Interviewer: The target is a bacterial lipid/polyisoprenoid-binding YceI-like domain-containing protein.

Target sequence: MSIRLGALLLLAASQAIPADGGTQQRKCRVTVRAIAATSGADNGSIDPKLAPIAQNLREFSKDFRPKTFRLVSEETNDLDWKKQAQVELPGSRSLQVEPREMGSDGRIKVHLELLGEHPQHSRKLHTDYSIQRGGTIFVGGLRLVPERPDEGMLLIAVTAQSVE

Starting minibinder: EFFIYQPYKKNGVFIYTFNIGDRVLVWIYPANESQDSNIRYIWDKSKFKDSDEIEKKIDELYLEFIAQ

Computed backbone of the complex, before any changes:
Amino acid sequence: MSIRLGALLLLAASQAIPADGGTQQRKCRVTVRAIAATSGADNGSIDPKLAPIAQNLREFSKDFRPKTFRLVSEETNDLDWKKQAQVELPGSRSLQVEPREMGSDGRIKVHLELLGEHPQHSRKLHTDYSIQRGGTIFVGGLRLVPERPDEGMLLIAVTAQSVE
Amino acid sequence: EFFIYQPYKKNGVFIYTFNIGDRVLVWIYPANESQDSNIRYIWDKSKFKDSDEIEKKIDELYLEFIAQ
């Protein structure tokens, strides 16, 4: 007996868009990817889920030892300018990201704070960088597993895009 | 040691910056060439007020590169 019931449930998730009669504010879409970067005899592979930044990872691997990249976590936040998101990272670490402004050249200035593991949450990195619209920067130099130096590198990819 | 790696491509030119410690490394090369044949710069961060100045210098390098 073939059950080919296309129970086509069109879940019309009606998203209530606020109709306030004003201009919609621009936002910044920030995607933070936690990436396990490893090296070894493997000639390397890139997790298919990393396709959007695969070219950047291939170029990274030309100059750096890690050749294999696996997505550990990914979080996207649509943020008002000068509002921050805190993104959890492996090993009880976190990244605070705050898109501050978009310059006339289309670059998005972001503030980054990398916080160490609980309970101390010591600030390991505190800086501003400009990301080209739709571009990605990488934060590295972290162990994937803080207690185990042989388990690979945690690579953090931050992609920023303006959205309307 | 923490680092910031920022790759991008502009008009057939690859530009990569690598921020580590008190140095900035910059690679710039045509997209149709090997990275090993690129032009490389090493700058002391103390010579710059902030990252905006570094980015402005990278823009100047790009303009000089495409003007050749």

Designer: All structures and mutation effects here are computed predictions, not measurements.

Interviewer: The binder's Tyr5, on its first strand, rests against target Phe60, Phe64 and Phe138 and pairs backbones with Phe138. What does Tyr5Gln do?

Designer: It comes out far behind the start in the prediction, with no reliable bound arrangement. Glutamine probably cannot replace a ring among those aromatic side chains.

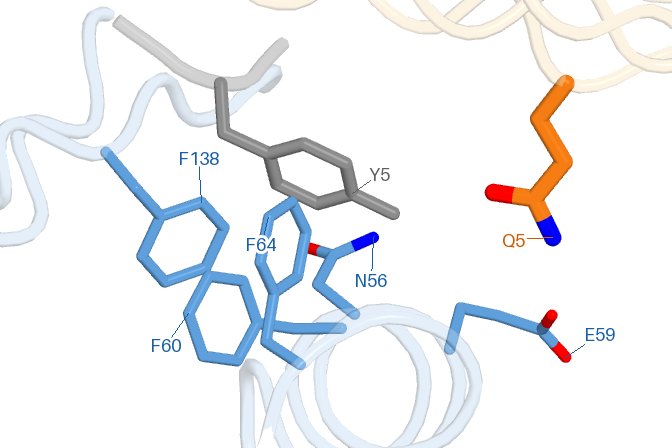
Tyr5Gln overlaid on the earlier pose, with the old side chain gray, the new one orange, and target residues including Phe60, Phe64 and Phe138 blue. These views use one predicted model apiece and draw its polar contacts as dashes; only those that persist from model to model count as bonds in the text.

Interviewer: And Tyr5Arg, at the same aromatic patch?

Designer: That also falls far behind, so the start remains the reference, our best design so far. The binder again has no trustworthy placement. Arginine is long, but its charge likely suits this greasy surface poorly.

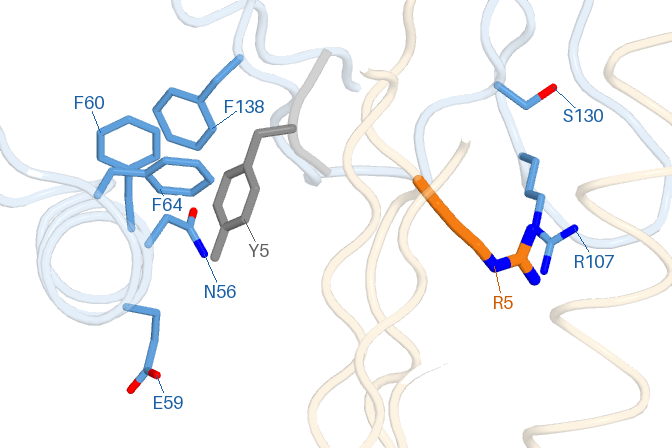
Tyr5Arg overlaid on the earlier pose, near target Phe60, Phe64 and Phe138.

Interviewer: Ser51, in the binder's helix, hydrogen-bonds to the backbone of target Asp128. How does Ser51Gln fare?

Designer: It comes out far ahead and becomes the reference. Glutamine trades that bond for packing against target Tyr129, which also gains contact with binder Gln6 and a hydrogen bond with binder Thr17. Binder Ile4 exchanges target Val139 for Leu125. A better fit around Tyr129 may explain the gain.

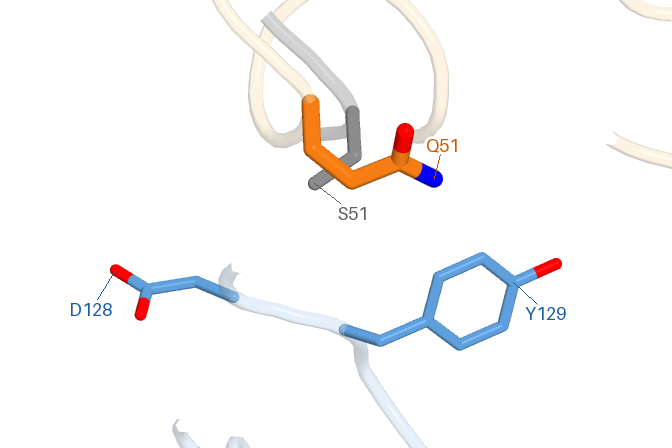
Ser51Gln with target Asp128 and Tyr129.

Interviewer: What about Tyr8Phe, where the binder's first strand meets target Gln132?

Designer: The prediction puts it level with the reference, so tyrosine stays. Phenylalanine keeps the contact, suggesting the hydroxyl adds little.

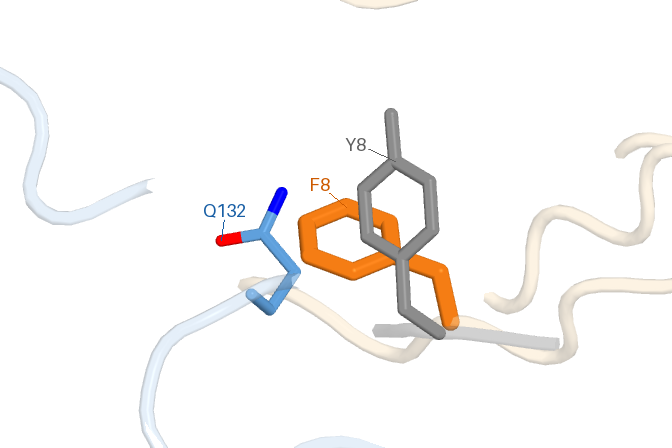
Tyr8Phe beside target Gln132.

Interviewer: Asp52 in the binder's helix forms a salt bridge with target Lys109. What happens with Asp52Leu?

Designer: It comes out behind. Leucine only grazes target Ser130, apparently too little to repay the lost charge pair.

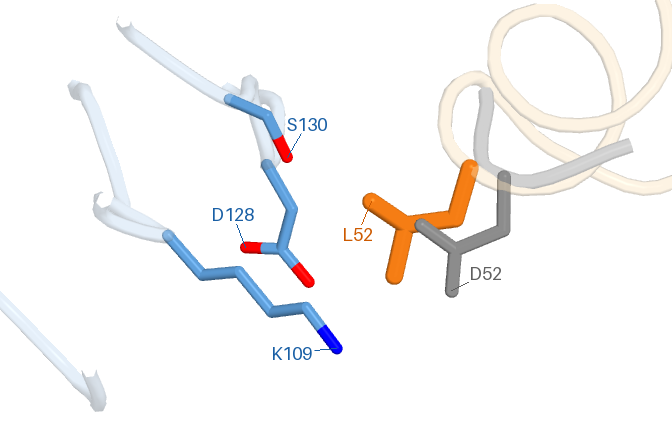
Asp52Leu with target Lys109, Asp128 and Ser130.

Interviewer: Tyr16, on the binder's second strand, just brushes target Glu59. How does Tyr16Lys compare?

Designer: This design moves far ahead in the prediction and is the new reference. Lysine forms salt bridges with both Glu59 and Asp63, a turn apart on a target helix, and that charge match is the likely reason. Binder Tyr5 also gains contact with Asp63 and a hydrogen bond to Glu59's backbone, while binder Phe3 reaches target Phe64.

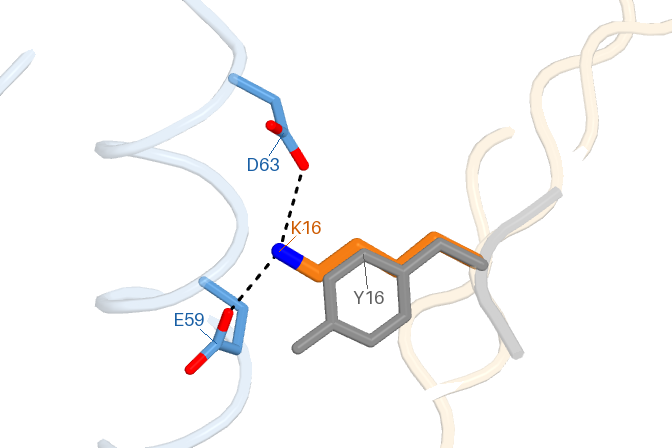
Tyr16Lys with target Glu59 and Asp63.

Interviewer: Phe2, in a binder loop, lies against target Leu114, Lys124, Gly141 and Leu142. What does Phe2Ile give?

Designer: Roughly a tie, leaving the reference unchanged. Isoleucine keeps those neighbors and adds target Leu125, so a branched hydrophobic side chain seems to serve as well as a ring.

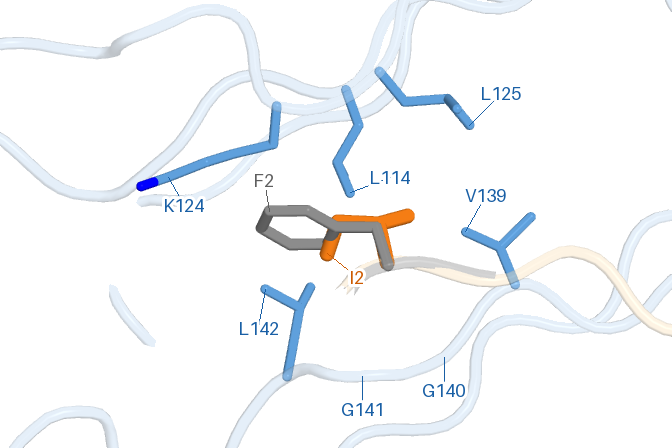
Phe2Ile among target Leu114, Lys124, Leu125 and Leu142.

Interviewer: And Ile4Leu? That first-strand isoleucine touches target Leu125, Tyr129 and Ile137.

Designer: It comes out about even and is not kept. Leucine swaps target Ile137 for Thr127 and retains the others, plausibly an equal exchange between side chains of the same size.

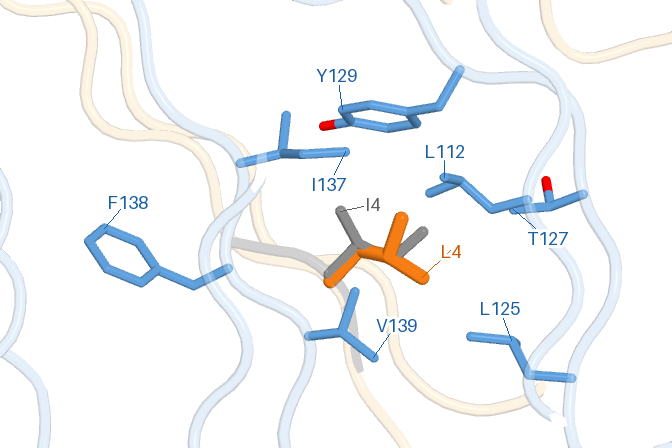
Ile4Leu with target Leu125, Thr127, Tyr129 and Ile137.

Interviewer: Asn19, on the binder's second strand, hydrogen-bonds to target Tyr129. What about Asn19Pro?

Designer: The prediction places it behind the reference. Proline touches Tyr129 but loses the hydrogen bond. It also lacks a backbone amide hydrogen and may strain the strand, so either effect could be responsible.

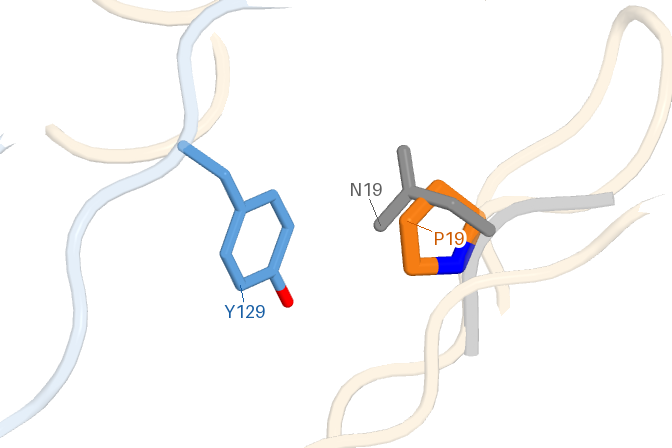
Asn19Pro near target Tyr129, with the old binder overlaid on the new pose.

Interviewer: Phe14, on that same strand, leans on target Glu59. How does Phe14Lys do?

Designer: It finishes level, and phenylalanine stays. Lysine makes a salt bridge with Glu59 but sits near target Lys62, while binder Lys10 approaches target Arg107. Attraction and repulsion may cancel.

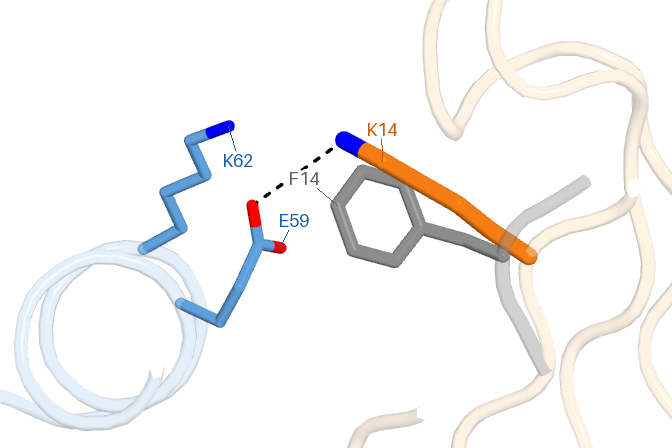
Phe14Lys with target Glu59 and Lys62.

Interviewer: What does Asp52Glu do at the binder's salt bridge to target Lys109?

Designer: The prediction hardly moves, so aspartate remains. Glutamate preserves the bridge. Taken with the leucine result, this suggests charge matters more here than length.

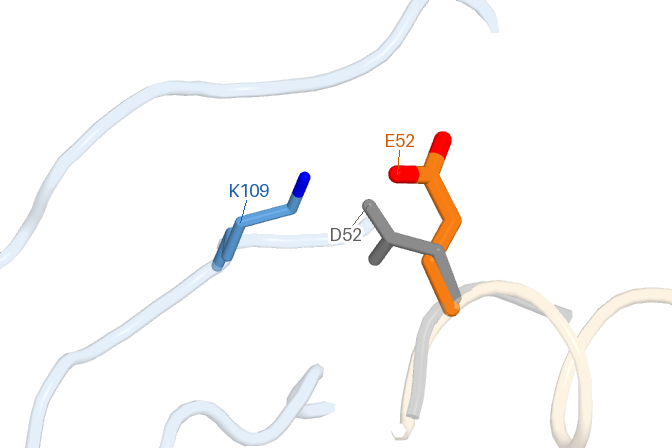
Asp52Glu beside target Lys109.

Interviewer: And Phe14Leu, replacing the ring that rests on target Glu59?

Designer: It ties with the reference and is set aside. Leucine makes only glancing contact with Glu59, so the ring's packing probably contributes little.

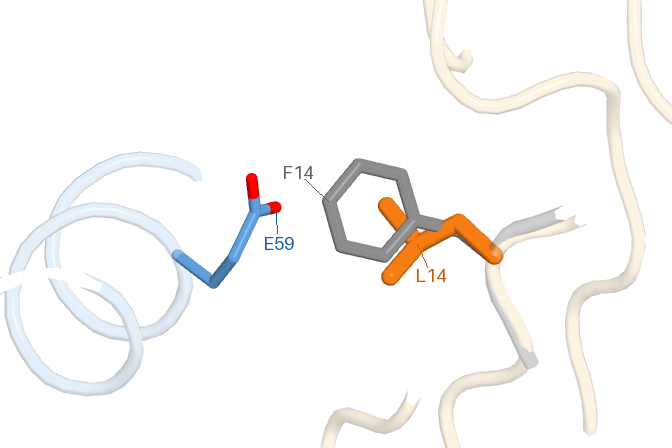
Phe14Leu beside target Glu59.

Interviewer: Gln35, in a binder loop, touches target Lys62 and hydrogen-bonds to Asp63. What follows from Gln35Ala?

Designer: It comes out about the same, and glutamine stays. Alanine has no lasting target contact, and binder Phe3 loses target Phe64. The loop's hydrogen bond looks dispensable, perhaps because water can replace it.

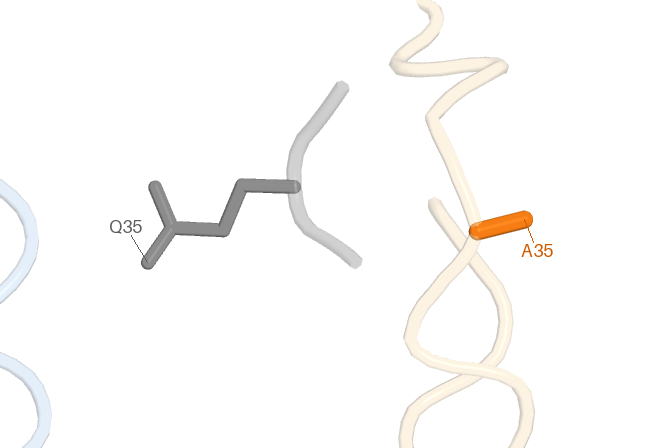
Gln35Ala, with the old binder overlaid on the new pose and no target residue close enough to draw.

Interviewer: Phe3, on the binder's first strand, contacts target Phe60, Phe64, Gly140, Gly141 and Leu155, with a backbone hydrogen bond to Gly140. What about Phe3Val?

Designer: It draws level in the prediction and is not adopted. Valine keeps only Phe64 and Gly140, including the backbone bond. Elsewhere, binder Lys16 and Phe18 gain packing against target Asp63, while binder Phe2 loses Gly141 and binder Thr17 loses its bond to target Tyr129. Valine suits strands, and the preserved pairing may be enough.

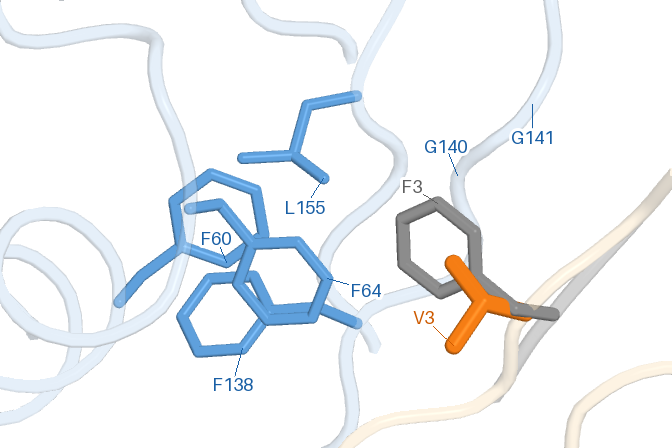
Phe3Val with target Phe60, Phe64, Gly140 and Leu155.

Interviewer: Phe18, on the binder's second strand, sits against target Phe64. How does Phe18Leu compare?

Designer: Neither ahead nor behind, so the reference holds. Leucine still meets Phe64, suggesting this contact need not be aromatic.

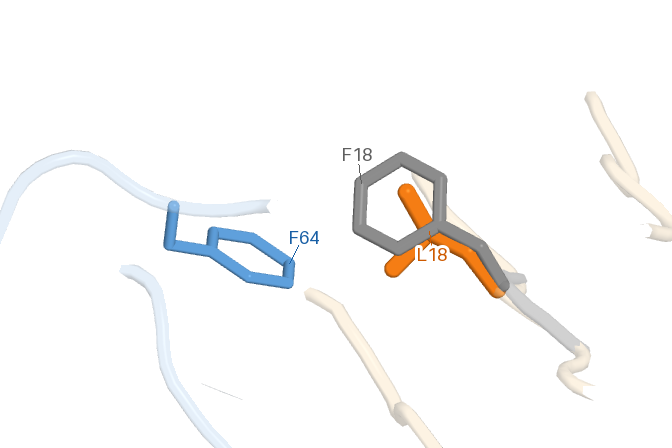
Phe18Leu beside target Phe64.

Interviewer: Asn38 lies in a binder loop with no consistent target contact. What does Asn38Ala do?

Designer: It comes out ahead and becomes the reference. Alanine has no regular partner either. Binder Phe3 gains target Met153 and binder Lys16 settles against target Asp63, though binder Lys10 nears the like-charged target Arg107. The contacts do not clearly explain the gain, which may be indirect.

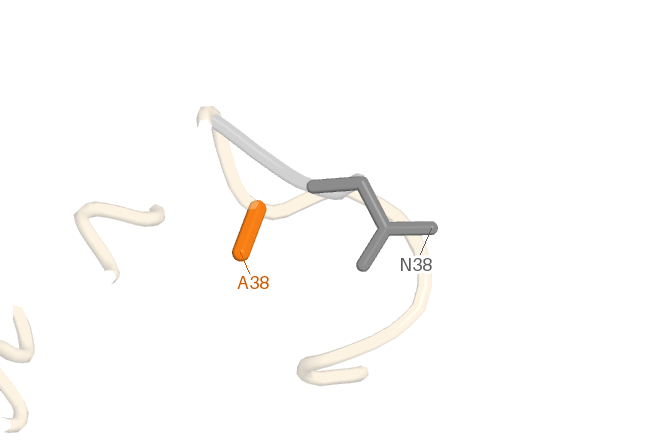
Asn38Ala, with the old binder overlaid on the new pose and no target residue near enough to show.

Interviewer: With Ala38 in place, binder Phe14 still touches target Glu59. How does Phe14Lys fare here?

Designer: Level again, and it is not kept. The bridge to Glu59 returns, probably offset by nearby target Lys62, and binder Pro7 loses contact with target Asn56.

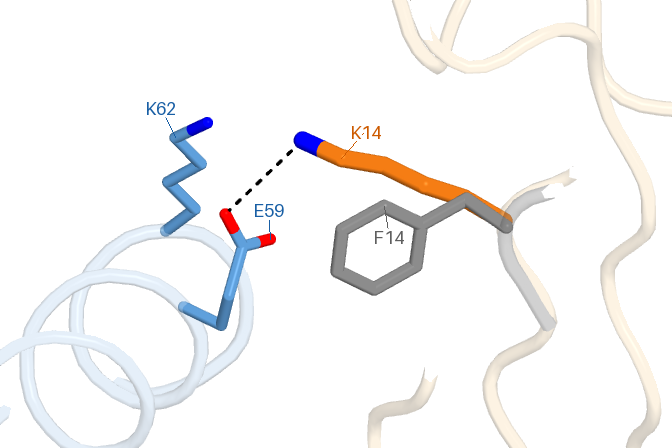
Phe14Lys near target Glu59 and Lys62.

Interviewer: The binder's own Asp59, in its helix, forms a salt bridge with target Arg107. What about Asp59Glu?

Designer: The two designs come out about even, so aspartate stays. The bridge survives, and either acid appears able to reach.

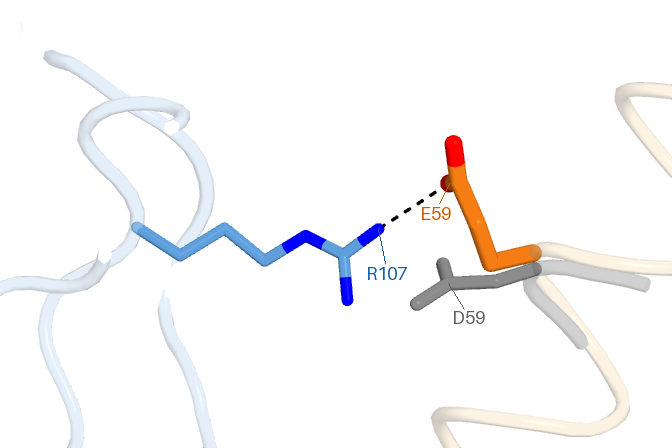
Binder Asp59Glu beside target Arg107.

Interviewer: Binder Lys16 lies against target Glu59 and Asp63 and bridges to both. What does Lys16Gly do?

Designer: It drops behind in the prediction. Glycine holds no stable target contact, binder Phe3 loses target Phe64 and Met153, and binder Tyr5 loses its packing against Asp63. The missing salt bridges are the likely cause, though glycine may also loosen the strand.

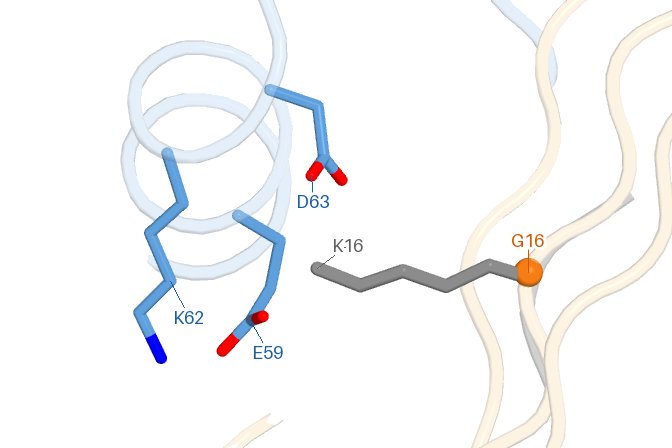
Lys16Gly with target Glu59, Lys62 and Asp63.

Interviewer: Which design is best overall?

Designer: Tyr16Lys+Asn38Ala+Ser51Gln, which comes out far ahead of the start, with a confidently predicted interface.

Its sequence: EFFIYQPYKKNGVFIKTFNIGDRVLVWIYPANESQDSAIRYIWDKSKFKDQDEIEKKIDELYLEFIAQ

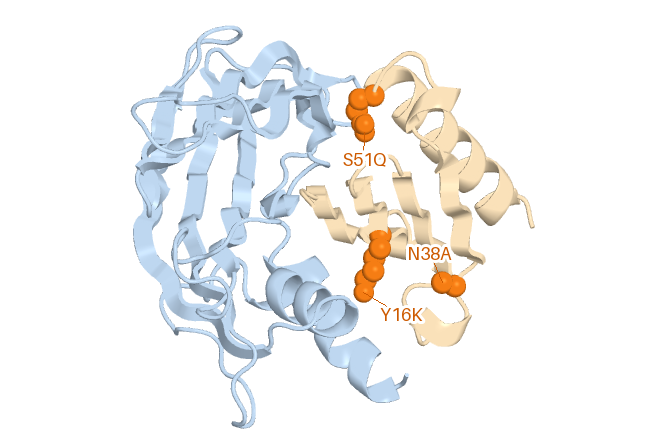
The whole final complex, with the target pale blue, the binder pale orange, and side chains that differ from the start as orange spheres.

Interviewer: What does this target want from a binder?

Designer: The predictions favor a first strand that pairs backbones with target Phe138 and Gly140 and sets binder Tyr5 among target Phe60, Phe64 and Phe138. They favor lysine at binder position 16, facing target Glu59 and Asp63, and glutamine at 51, against target Tyr129. Binder position 52 does best with an acid for target Lys109, and either acid serves at binder 59, opposite target Arg107. Alanine is preferred at 38, for unclear reasons.

Binder positions 2, 3, 4, 8, 14 and 18 accept the hydrophobic replacements tried, without clear gain. The predictions argue against glutamine or arginine at 5, glycine at 16, proline at 19 and leucine at 52. A new salt bridge beside a like charge, as at 14, may bring no benefit.